# A nanobody against the C-terminal helix of a VRR-NUC domain protein

The nanobody covered one face of a helix near the C-terminus of its target, a VRR-NUC domain-containing protein from Bacillota, along with part of the tail beyond it. Charged and polar side chains dominated this surface, interrupted by a small hydrophobic patch.

Target sequence: MSERKQVSRTSGKRSQAKGRAGELELCRLLQGYGYPVQPGEAVSYGSTPDLTGLDGVHIERKRGERQALYEWIEQAQRDSGKFKDGLPAIFWRKNRAPWLVCMTLENRIELYQRKKAEEIGKERSE

Starting nanobody: DVQLVESGGGLVQPGGSLRLSCAASESIFYKFLMAWYRQGPGEQRELVAVILSRSTTNYADSVKGRFTISRDNAKNMVYLLMSNLRPEDTAVYYCNRDRNGPWGQGTQVTVSS

Structure prediction before any mutation:
């Protein structure tokens, strides 16, 4: 049997690695759909969103096997107001499950109407 | 069943202002995005401004900074405040929620040079 050690700090590193891996997974997935999503940049002061580049949408990524949708929405609303980066949406998955997205009904309707307004504006011809 | 009635047009001098109104008969008007369009002589109808149900707005470049769209959901009204009017703003103005829906008679705006 090898002398490989699972040090006591492994659970903390695994938790951070799982969180970072989840952010990168979502980032790559959204890039695959053609959105210029990037991880947030490190800054000297304050904080940045975990992911940026989904136009009009504040991404609030959540991890874990248990949902807390209303608590998550409240946090996302605060963070969206702080960063001013779009309508709050929860992006969450369990292990081996599809990504789910949760928004308030009013914000989801706003997105539909924004898309309709763009379609109206683009369908004009000269 | 949906009736949209435009009003408020008229003859105005360049640099002047007008406020157009769009009255809707539907009780669920507040849930829809609404838009103003215009059609000048011999021209295609073009989008002027859009207002979403929660009052986010967007404008054609030609009117940005001069026109303001607003809504009063309690009265089922949409407005277009037009400022600093130019002769090229002369057109029949229509409100509508969908480019494919029925159009009203519109309201004529004439900006005399």
């Amino acid at each position: 049997m090898s002398e490989r050690k699972q040090v006591s700090r492994t659970s903390g590193k695994r938790s951070q690695a799982k969180g970072r891996a989840g952010e990168l997974e979502l980032c790559r997935l959204l890039q695959g759909y053609g959105y210029p999503v990037q991880p947030g940049e490190a800054v000297s002061y304050g904080s940045t969103p975990d992911l940026t580049g989904l136009d009009g949408v504040h991404i609030e990524r959540k991890r874990g096997e248990r949902q807390a949708l209303y608590e998550w929405i409240e946090q996302a609303q605060r963070d969206s107001g702080k960063f001013k980066d779009g309508l709050p949406a929860i992006f969450w998955r369990k292990n081996r499950a599809p990504w789910l997205v949760c928004m308030t009904l009013e914000n989801r309707i706003e997105l539909y109407q924004r898309k309709k307004a763009e379609e109206i504006g683009k369908e004009r011809s000269e | 069943d949906v009736q949209l009635v435009e009003s408020g047009g008229g003859l105005v001098q360049p640099g002047g202002s007008l406020r157009l109104s769009c009255a809707a008969s539907e009780s669920i008007f507040y849930k829809f995005l609404m838009a103003w369009y215009r059609q000048g002589p011999g021209e295609q109808r073009e989008l002027v401004a859009v207002i979403l149900s929660r009052s986010t707005t967007n404008y054609a470049d030609s009117v940005k900074g001069r026109f303001t769209i607003s809504r009063d959901n309690a009265k089922n009204m949409v407005y277009l405040l037009m400022s600093n009017l130019r002769p090229e703003d002369t057109a029949v103005y229509y409100c509508n929620r969908d480019r494919n829906g029925p159009w009203g008679q519109g309201t004529q705006v004439t900006v005399s040079s």

Every structure and effect on binding described here was a computational estimate, and none was measured. Residues are numbered sequentially along each chain, without an antibody numbering scheme.

Initially, the binder's CDR2 lay against target residues from Glu106 to Ala117, CDR1 met Gln113, Lys116 and Ala117, and CDR3 reached Lys116, Ile120 and Glu123. Framework residues touched the target's Ile120 and Arg124. Each mutant was built on, and compared with, the best design so far, termed the baseline.

## Thr56Asp and Asp98Ser

Against the baseline, Thr56Asp with Asp98Ser was predicted to leave a far poorer binder. It could not be placed reliably on the target. In CDR2, Thr56 had hydrogen-bonded to the target's Glu110, which an aspartate might repel. In CDR3, serine could not reproduce the salt bridge from Asp98 to the target's Lys116.

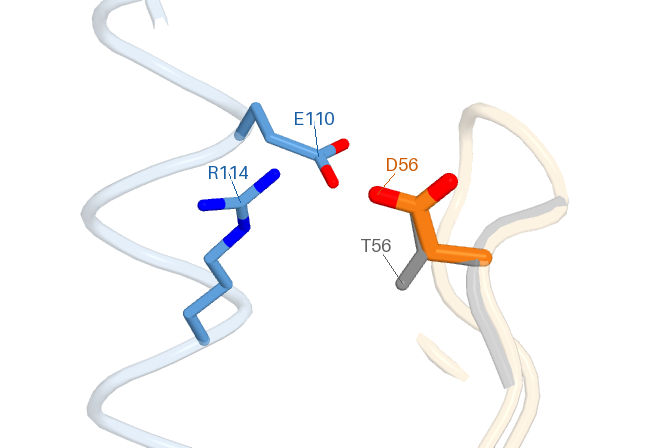
Thr56Asp overlaid on the baseline pose near Glu110 and Arg114, with the old side chain gray, the new one orange and target residues blue. These views use one predicted model apiece and draw its polar contacts as dashes; the discussion ignores those that don't recur across predictions.

## Leu33Pro and Arg54Leu

The Leu33Pro and Arg54Leu mutant was judged highly detrimental to predicted binding, and yielded no dependable pose. Leu33 in CDR1 had rested on the target's Lys116 and Ala117, while Arg54 in CDR2 had contacted Glu106 and hydrogen-bonded to Asn107. Proline may have distorted the binder's backbone, although the edits were not separated.

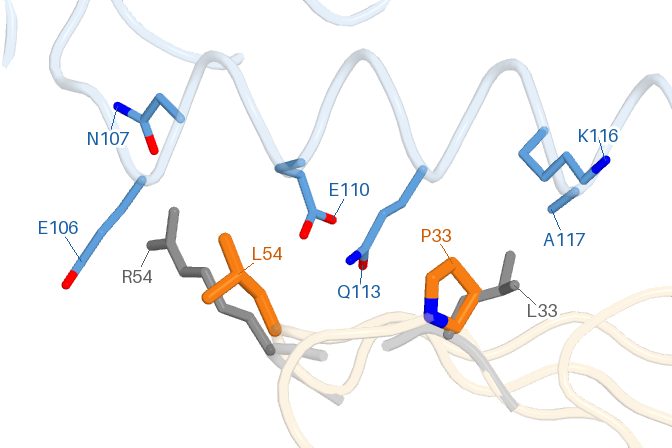
Arg54Leu and Leu33Pro overlaid on the baseline pose near target Glu106, Asn107, Lys116 and Ala117.

## Phe32Tyr and Leu33Arg

With Phe32Tyr and Leu33Arg included, the binder was expected to fall far short of the baseline. Its position was uncertain. Phe32 had only grazed the target's Gln113, so the likelier cause was arginine, which replaced a hydrophobic contact with a positive charge beside the target's Lys116.

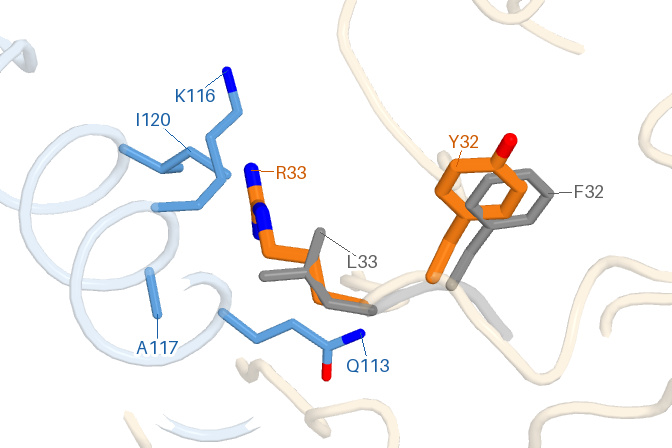
Leu33Arg and Phe32Tyr overlaid on the baseline pose near target Gln113, Lys116 and Ala117.

## Leu33Ile, Leu52Tyr and Asp98Ala

With Leu33Ile, Leu52Tyr and Asp98Ala in place, the modelled binder greatly underperformed the baseline. No convincing complex emerged. Leu52 in CDR2 had lain against the target's Gln113 and Arg114, where tyrosine may have been too bulky. The other edits reshaped one contact with the target's Lys116 and removed the charge from another.

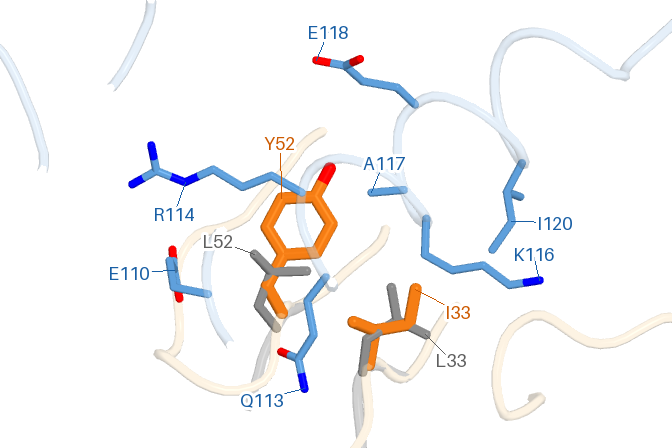
Leu33Ile and Leu52Tyr overlaid on the baseline pose near target Gln113, Arg114, Lys116 and Ala117.

## Phe32Gly and Leu52Asp

The Phe32Gly and Leu52Asp mutant was computed to bind much less strongly than the baseline, and lacked a reliable orientation. Glycine may have loosened CDR1, while aspartate exchanged leucine's nonpolar contact with the target's Gln113 and Arg114 for a negative charge near Glu110.

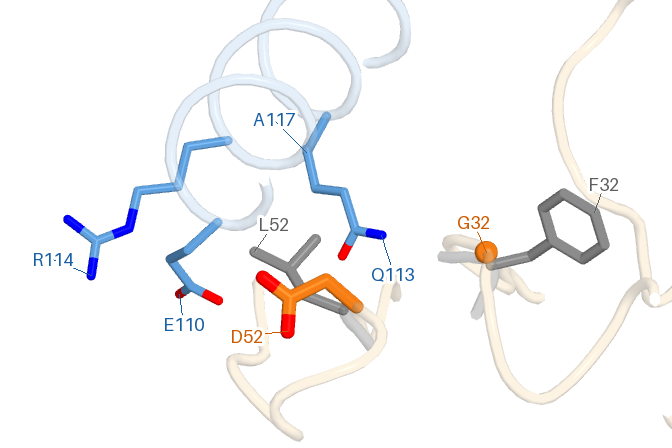
Leu52Asp and Phe32Gly overlaid on the baseline pose near target Glu110, Gln113 and Arg114.

## Leu52Ile and Asp98Leu

Leu52Ile with Asp98Leu was predicted to leave a much weaker binder than the baseline. Again the pose was unresolved. Isoleucine kept leucine's size and hydrophobicity but changed its shape, and Leu98 could not form a salt bridge with the target's Lys116. The result did not distinguish these explanations.

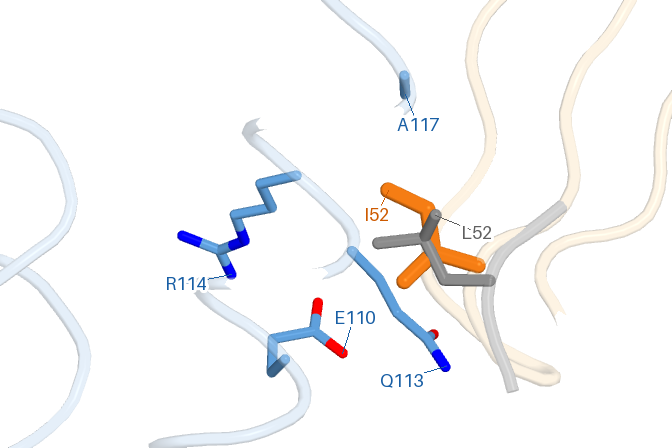
Leu52Ile overlaid on the baseline pose near target Gln113 and Arg114.

## Leu52Phe and Ser53Ala

For Leu52Phe with Ser53Ala, the computed verdict was strongly detrimental. The mutant found no credible placement. Ser53 in CDR2 had hydrogen-bonded to the target's Gln113 through both backbone and side chain. Alanine removed the hydroxyl, while the neighbouring phenylalanine may have crowded the helix.

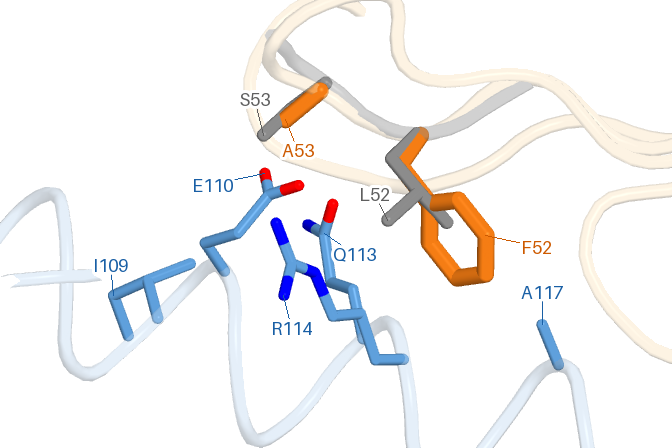
Leu52Phe and Ser53Ala overlaid on the baseline pose near target Gln113 and Arg114.

## Leu33Gly and Val50Ile

Carrying Leu33Gly and Val50Ile, the binder was expected to trail the baseline by a wide margin. Its binding mode remained undefined. Both Leu33 and the CDR2 residue Val50 had contacted the target's Ala117, so the edits plausibly opened a gap on one side of that small residue and added bulk on the other.

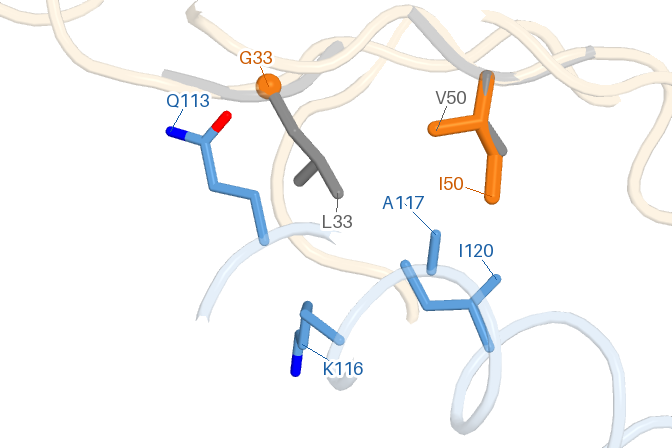
Leu33Gly and Val50Ile overlaid on the baseline pose near target Lys116 and Ala117.

## Leu52Lys and Asp98Asn

With Leu52Lys and Asp98Asn in place, predicted binding lay far below the baseline. No trustworthy pose was obtained. Lysine brought a long, positive side chain to a site beside the target's Arg114, possibly causing repulsion, and asparagine neutralized the binder's salt-bridge partner for Lys116.

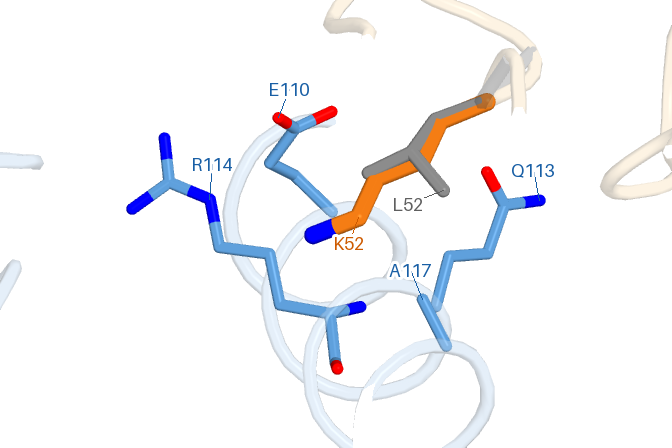
Leu52Lys overlaid on the baseline pose near target Glu110, Gln113 and Arg114.

## Leu33Phe and Val50Ile

The Leu33Phe and Val50Ile mutant seemed, by prediction, to bind far less strongly than the baseline. It too could not be positioned with confidence. Both side chains stayed hydrophobic but grew, suggesting that shape also mattered around the target's Ala117.

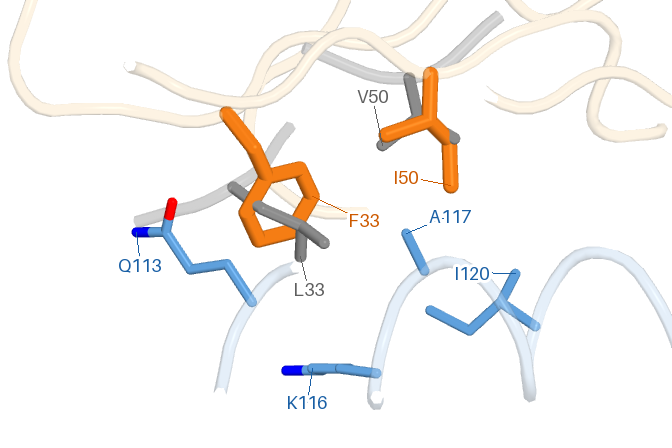
Leu33Phe and Val50Ile near target Lys116, Ala117 and Ile120.

## Leu52Thr, Arg54Leu and Gly101Ala

Against the baseline, Leu52Thr, Arg54Leu and Gly101Ala together were predicted to give a better binder, and all were carried forward. Thr52 retained leucine's contacts with the target's Gln113 and Arg114 and added a hydrogen bond to Glu110. Being both small and a hydrogen-bond donor may have distinguished it from the earlier replacements. Leu54 gave up the bond to the target's Asn107 but lay against Glu106 and Glu110, bonding to the latter through its backbone. Position 101 in CDR3 made no persistent contact before or after.

The pose also shifted. The binder's Ser53 gained a hydrogen bond to Glu110, Thr56 met Arg114, and Asn58 bonded to the backbone of Ala117, while Tyr37 left Ile120 and Arg99 stopped packing against Glu123. No single edit could be credited, but the earlier result with Arg54Leu now pointed more towards its partner, Leu33Pro.

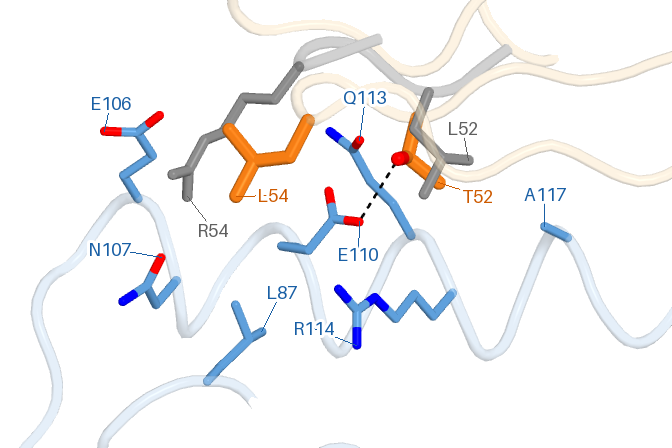
Leu52Thr and Arg54Leu near target Glu106, Glu110, Gln113 and Arg114.

## Leu33Tyr, Leu54His and Tyr59Met

Leu33Tyr, Leu54His and Tyr59Met were jointly judged detrimental to predicted binding, and were discarded. Tyr33 added the target's Ala117 to leucine's contacts with Gln113 and Lys116. His54 formed side-chain hydrogen bonds to Asn107 and Glu110 but lost the contact with Glu106. Position 59 in CDR2 still only brushed the target's Ile120. These contacts did not readily explain the decline.

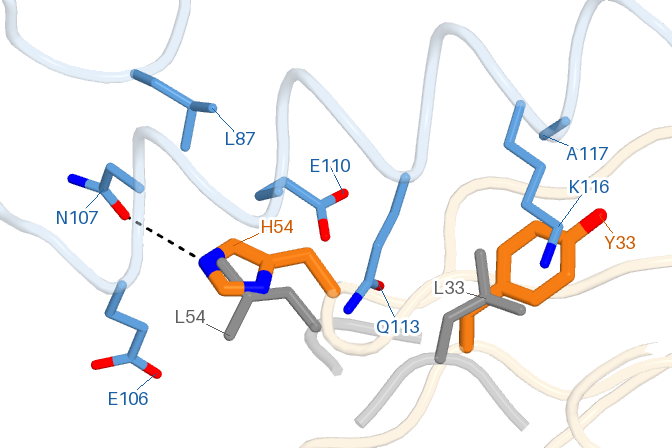
Leu54His and Leu33Tyr near target Asn107, Glu110, Gln113, Lys116 and Ala117.

## Phe32Glu and Ser53Met

With Phe32Glu and Ser53Met included, the binder was expected to outbind the baseline, which it replaced. Met53 surrendered serine's side-chain hydrogen bonds to the target's Glu110 and Gln113 but kept the backbone bond to Gln113. Its flexible, nonpolar chain lay across Glu106, Ile109 and Gln113, a plausible source of the gain, although this was not tested alone. Glu32 remained peripheral, like the phenylalanine before it.

Elsewhere, the binder's Arg99 gained a salt bridge with Glu123 while Asp98 lost its bridge with Lys116, which was therefore dispensable in this design.

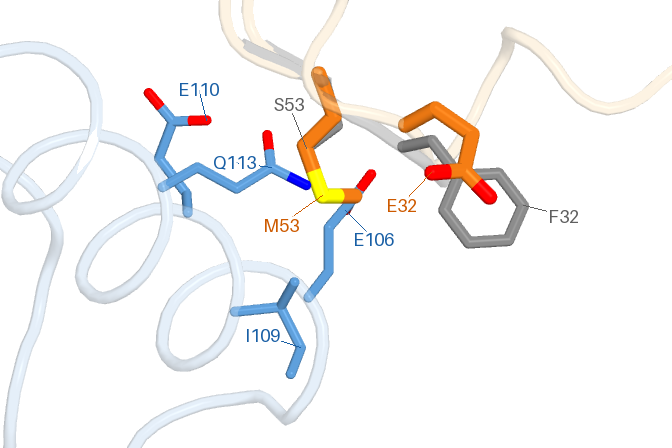
Ser53Met and Phe32Glu near target Glu106, Ile109, Glu110 and Gln113.

## Asp98Asn and Arg99Leu

With Asp98Asn and Arg99Leu in place, the modelled binder roughly matched the baseline, and neither edit was kept. Asp98 had by now been in only marginal contact with the target's Lys116, whereas Asn98 bonded to it through the binder's backbone. Leu99 also settled against Lys116, perhaps offsetting the loss of arginine's salt bridge with Glu123.

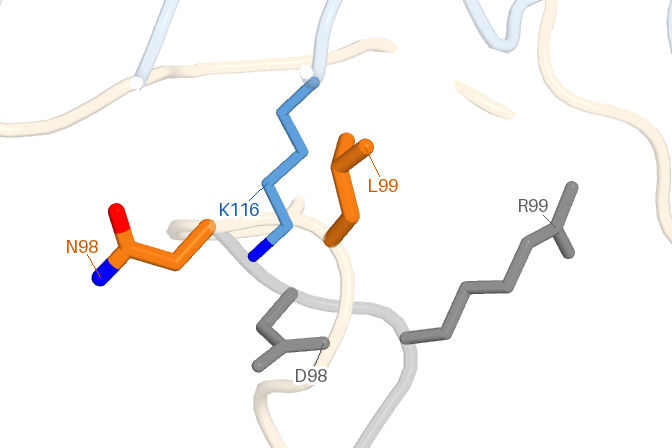
Arg99Leu and Asp98Asn near target Lys116, with the baseline overlaid on the mutant's pose.

## Met53His and Thr56Trp

The Met53His and Thr56Trp mutant was computed to bind about as strongly as the baseline, which was retained. His53 preserved methionine's contacts, added one with the target's Glu110 and hydrogen-bonded to the backbone of Glu106. Trp56 still lay against Arg114 but lacked threonine's hydrogen bonds to Glu110 and Arg114, and the binder's Asn58 lost its bond to Ala117. Gains and losses may have cancelled.

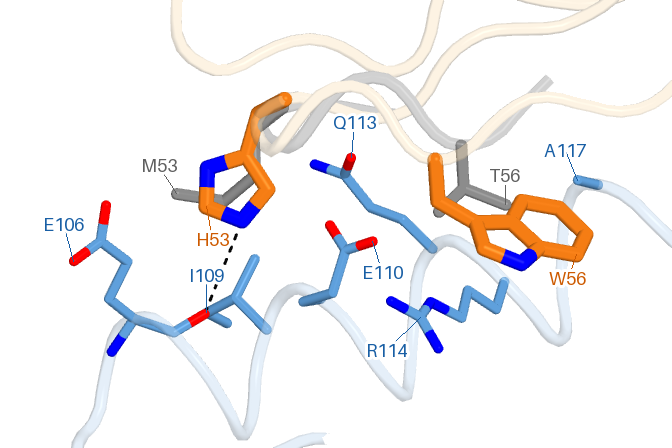
Met53His and Thr56Trp near target Glu106, Ile109, Glu110, Gln113 and Arg114.

## Glu32His and Val50Trp

Against the baseline, Glu32His with Val50Trp was predicted to leave a poorer binder, and was set aside. His32, like glutamate, scarcely reached the target's Gln113. Trp50 extended valine's contact with Ala117 to Gly121, but the binder's Asn58 lost its hydrogen bond to Ala117. The large ring may have disturbed a close fit, consistent with the results for mutants carrying Val50Ile.

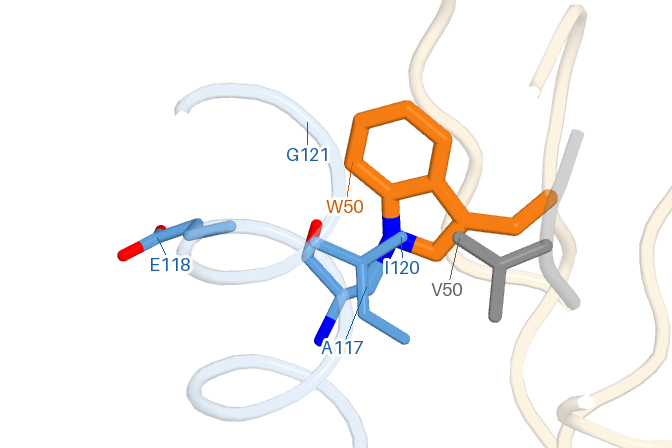
Val50Trp near target Ala117, Glu118, Ile120 and Gly121.

## Thr56Tyr and Asn58Val

For Thr56Tyr with Asn58Val, the computed verdict was beneficial, and both CDR2 edits were kept. Tyr56 relinquished threonine's hydrogen bonds to the target's Glu110 and Arg114, but lay against Arg114 and Glu118 and hydrogen-bonded to Glu118, a residue tryptophan had not engaged. Val58 traded asparagine's bond to the Ala117 backbone for packing against Ala117 and Glu118. The binder's Met53 also gained contact with Glu110. Broader coverage of the helix probably outweighed the lost bonds.

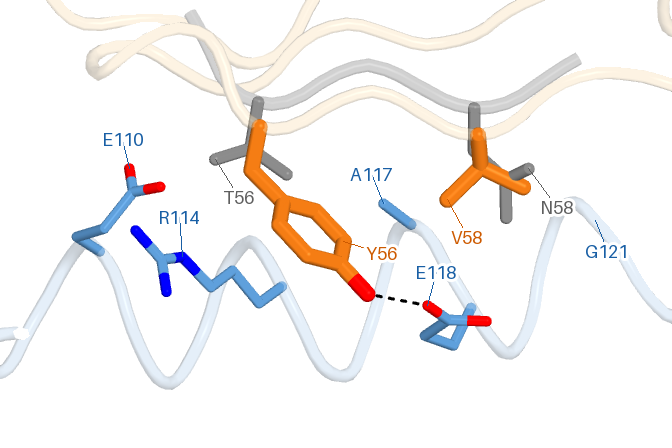
Thr56Tyr and Asn58Val near target Arg114, Ala117 and Glu118.

## The resulting design

The best design carried Phe32Glu, Leu52Thr, Ser53Met, Arg54Leu, Thr56Tyr, Asn58Val and Gly101Ala. It was predicted to bind far better than the starting nanobody, with moderate confidence in the interface.

Final nanobody: DVQLVESGGGLVQPGGSLRLSCAASESIFYKELMAWYRQGPGEQRELVAVITMLSYTVYADSVKGRFTISRDNAKNMVYLLMSNLRPEDTAVYYCNRDRNAPWGQGTQVTVSS

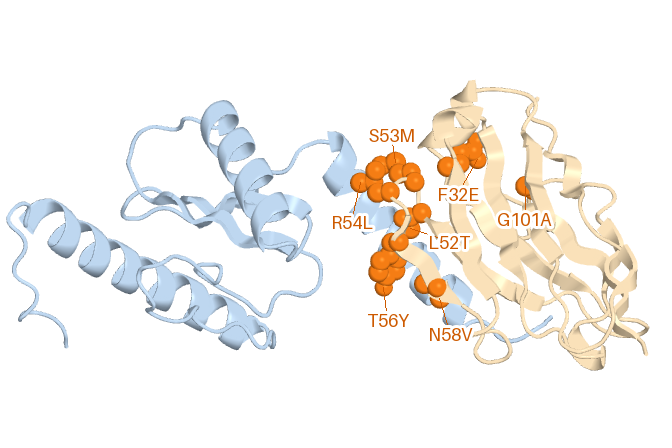
The final complex, with the target pale blue, the binder pale orange and side chains that differ from the start shown as orange spheres.

## What the target wanted from a binder

The predictions favored an interface carried by CDR2 along the target helix from Glu106 to Glu118. The preferred binder had a small hydroxyl-bearing residue at 52 for Glu110, a side chain able to cover Ile109 at 53, leucine at 54, tyrosine at 56 to span Arg114 and Glu118, and valine at 58. Despite the charge on this surface, much of it was met by nonpolar packing, with backbone hydrogen bonds from binder positions 31, 53 and 54 to Gln113 and Glu110. The binder's Leu33, Leu47 and Val50 covered the patch at Ala117 and Ile120, while Gln44 and Arg99 reached the target's tail.

Mutants that replaced Leu33, enlarged Val50, or put an aromatic, charged or isoleucine side chain at 52 were all predicted to bind less well, although each carried other edits too. The predictions thus favored avoiding those changes and keeping compact side chains at binder positions 50 and 52, with larger ones at 53 and 56, where they could lie along the helix.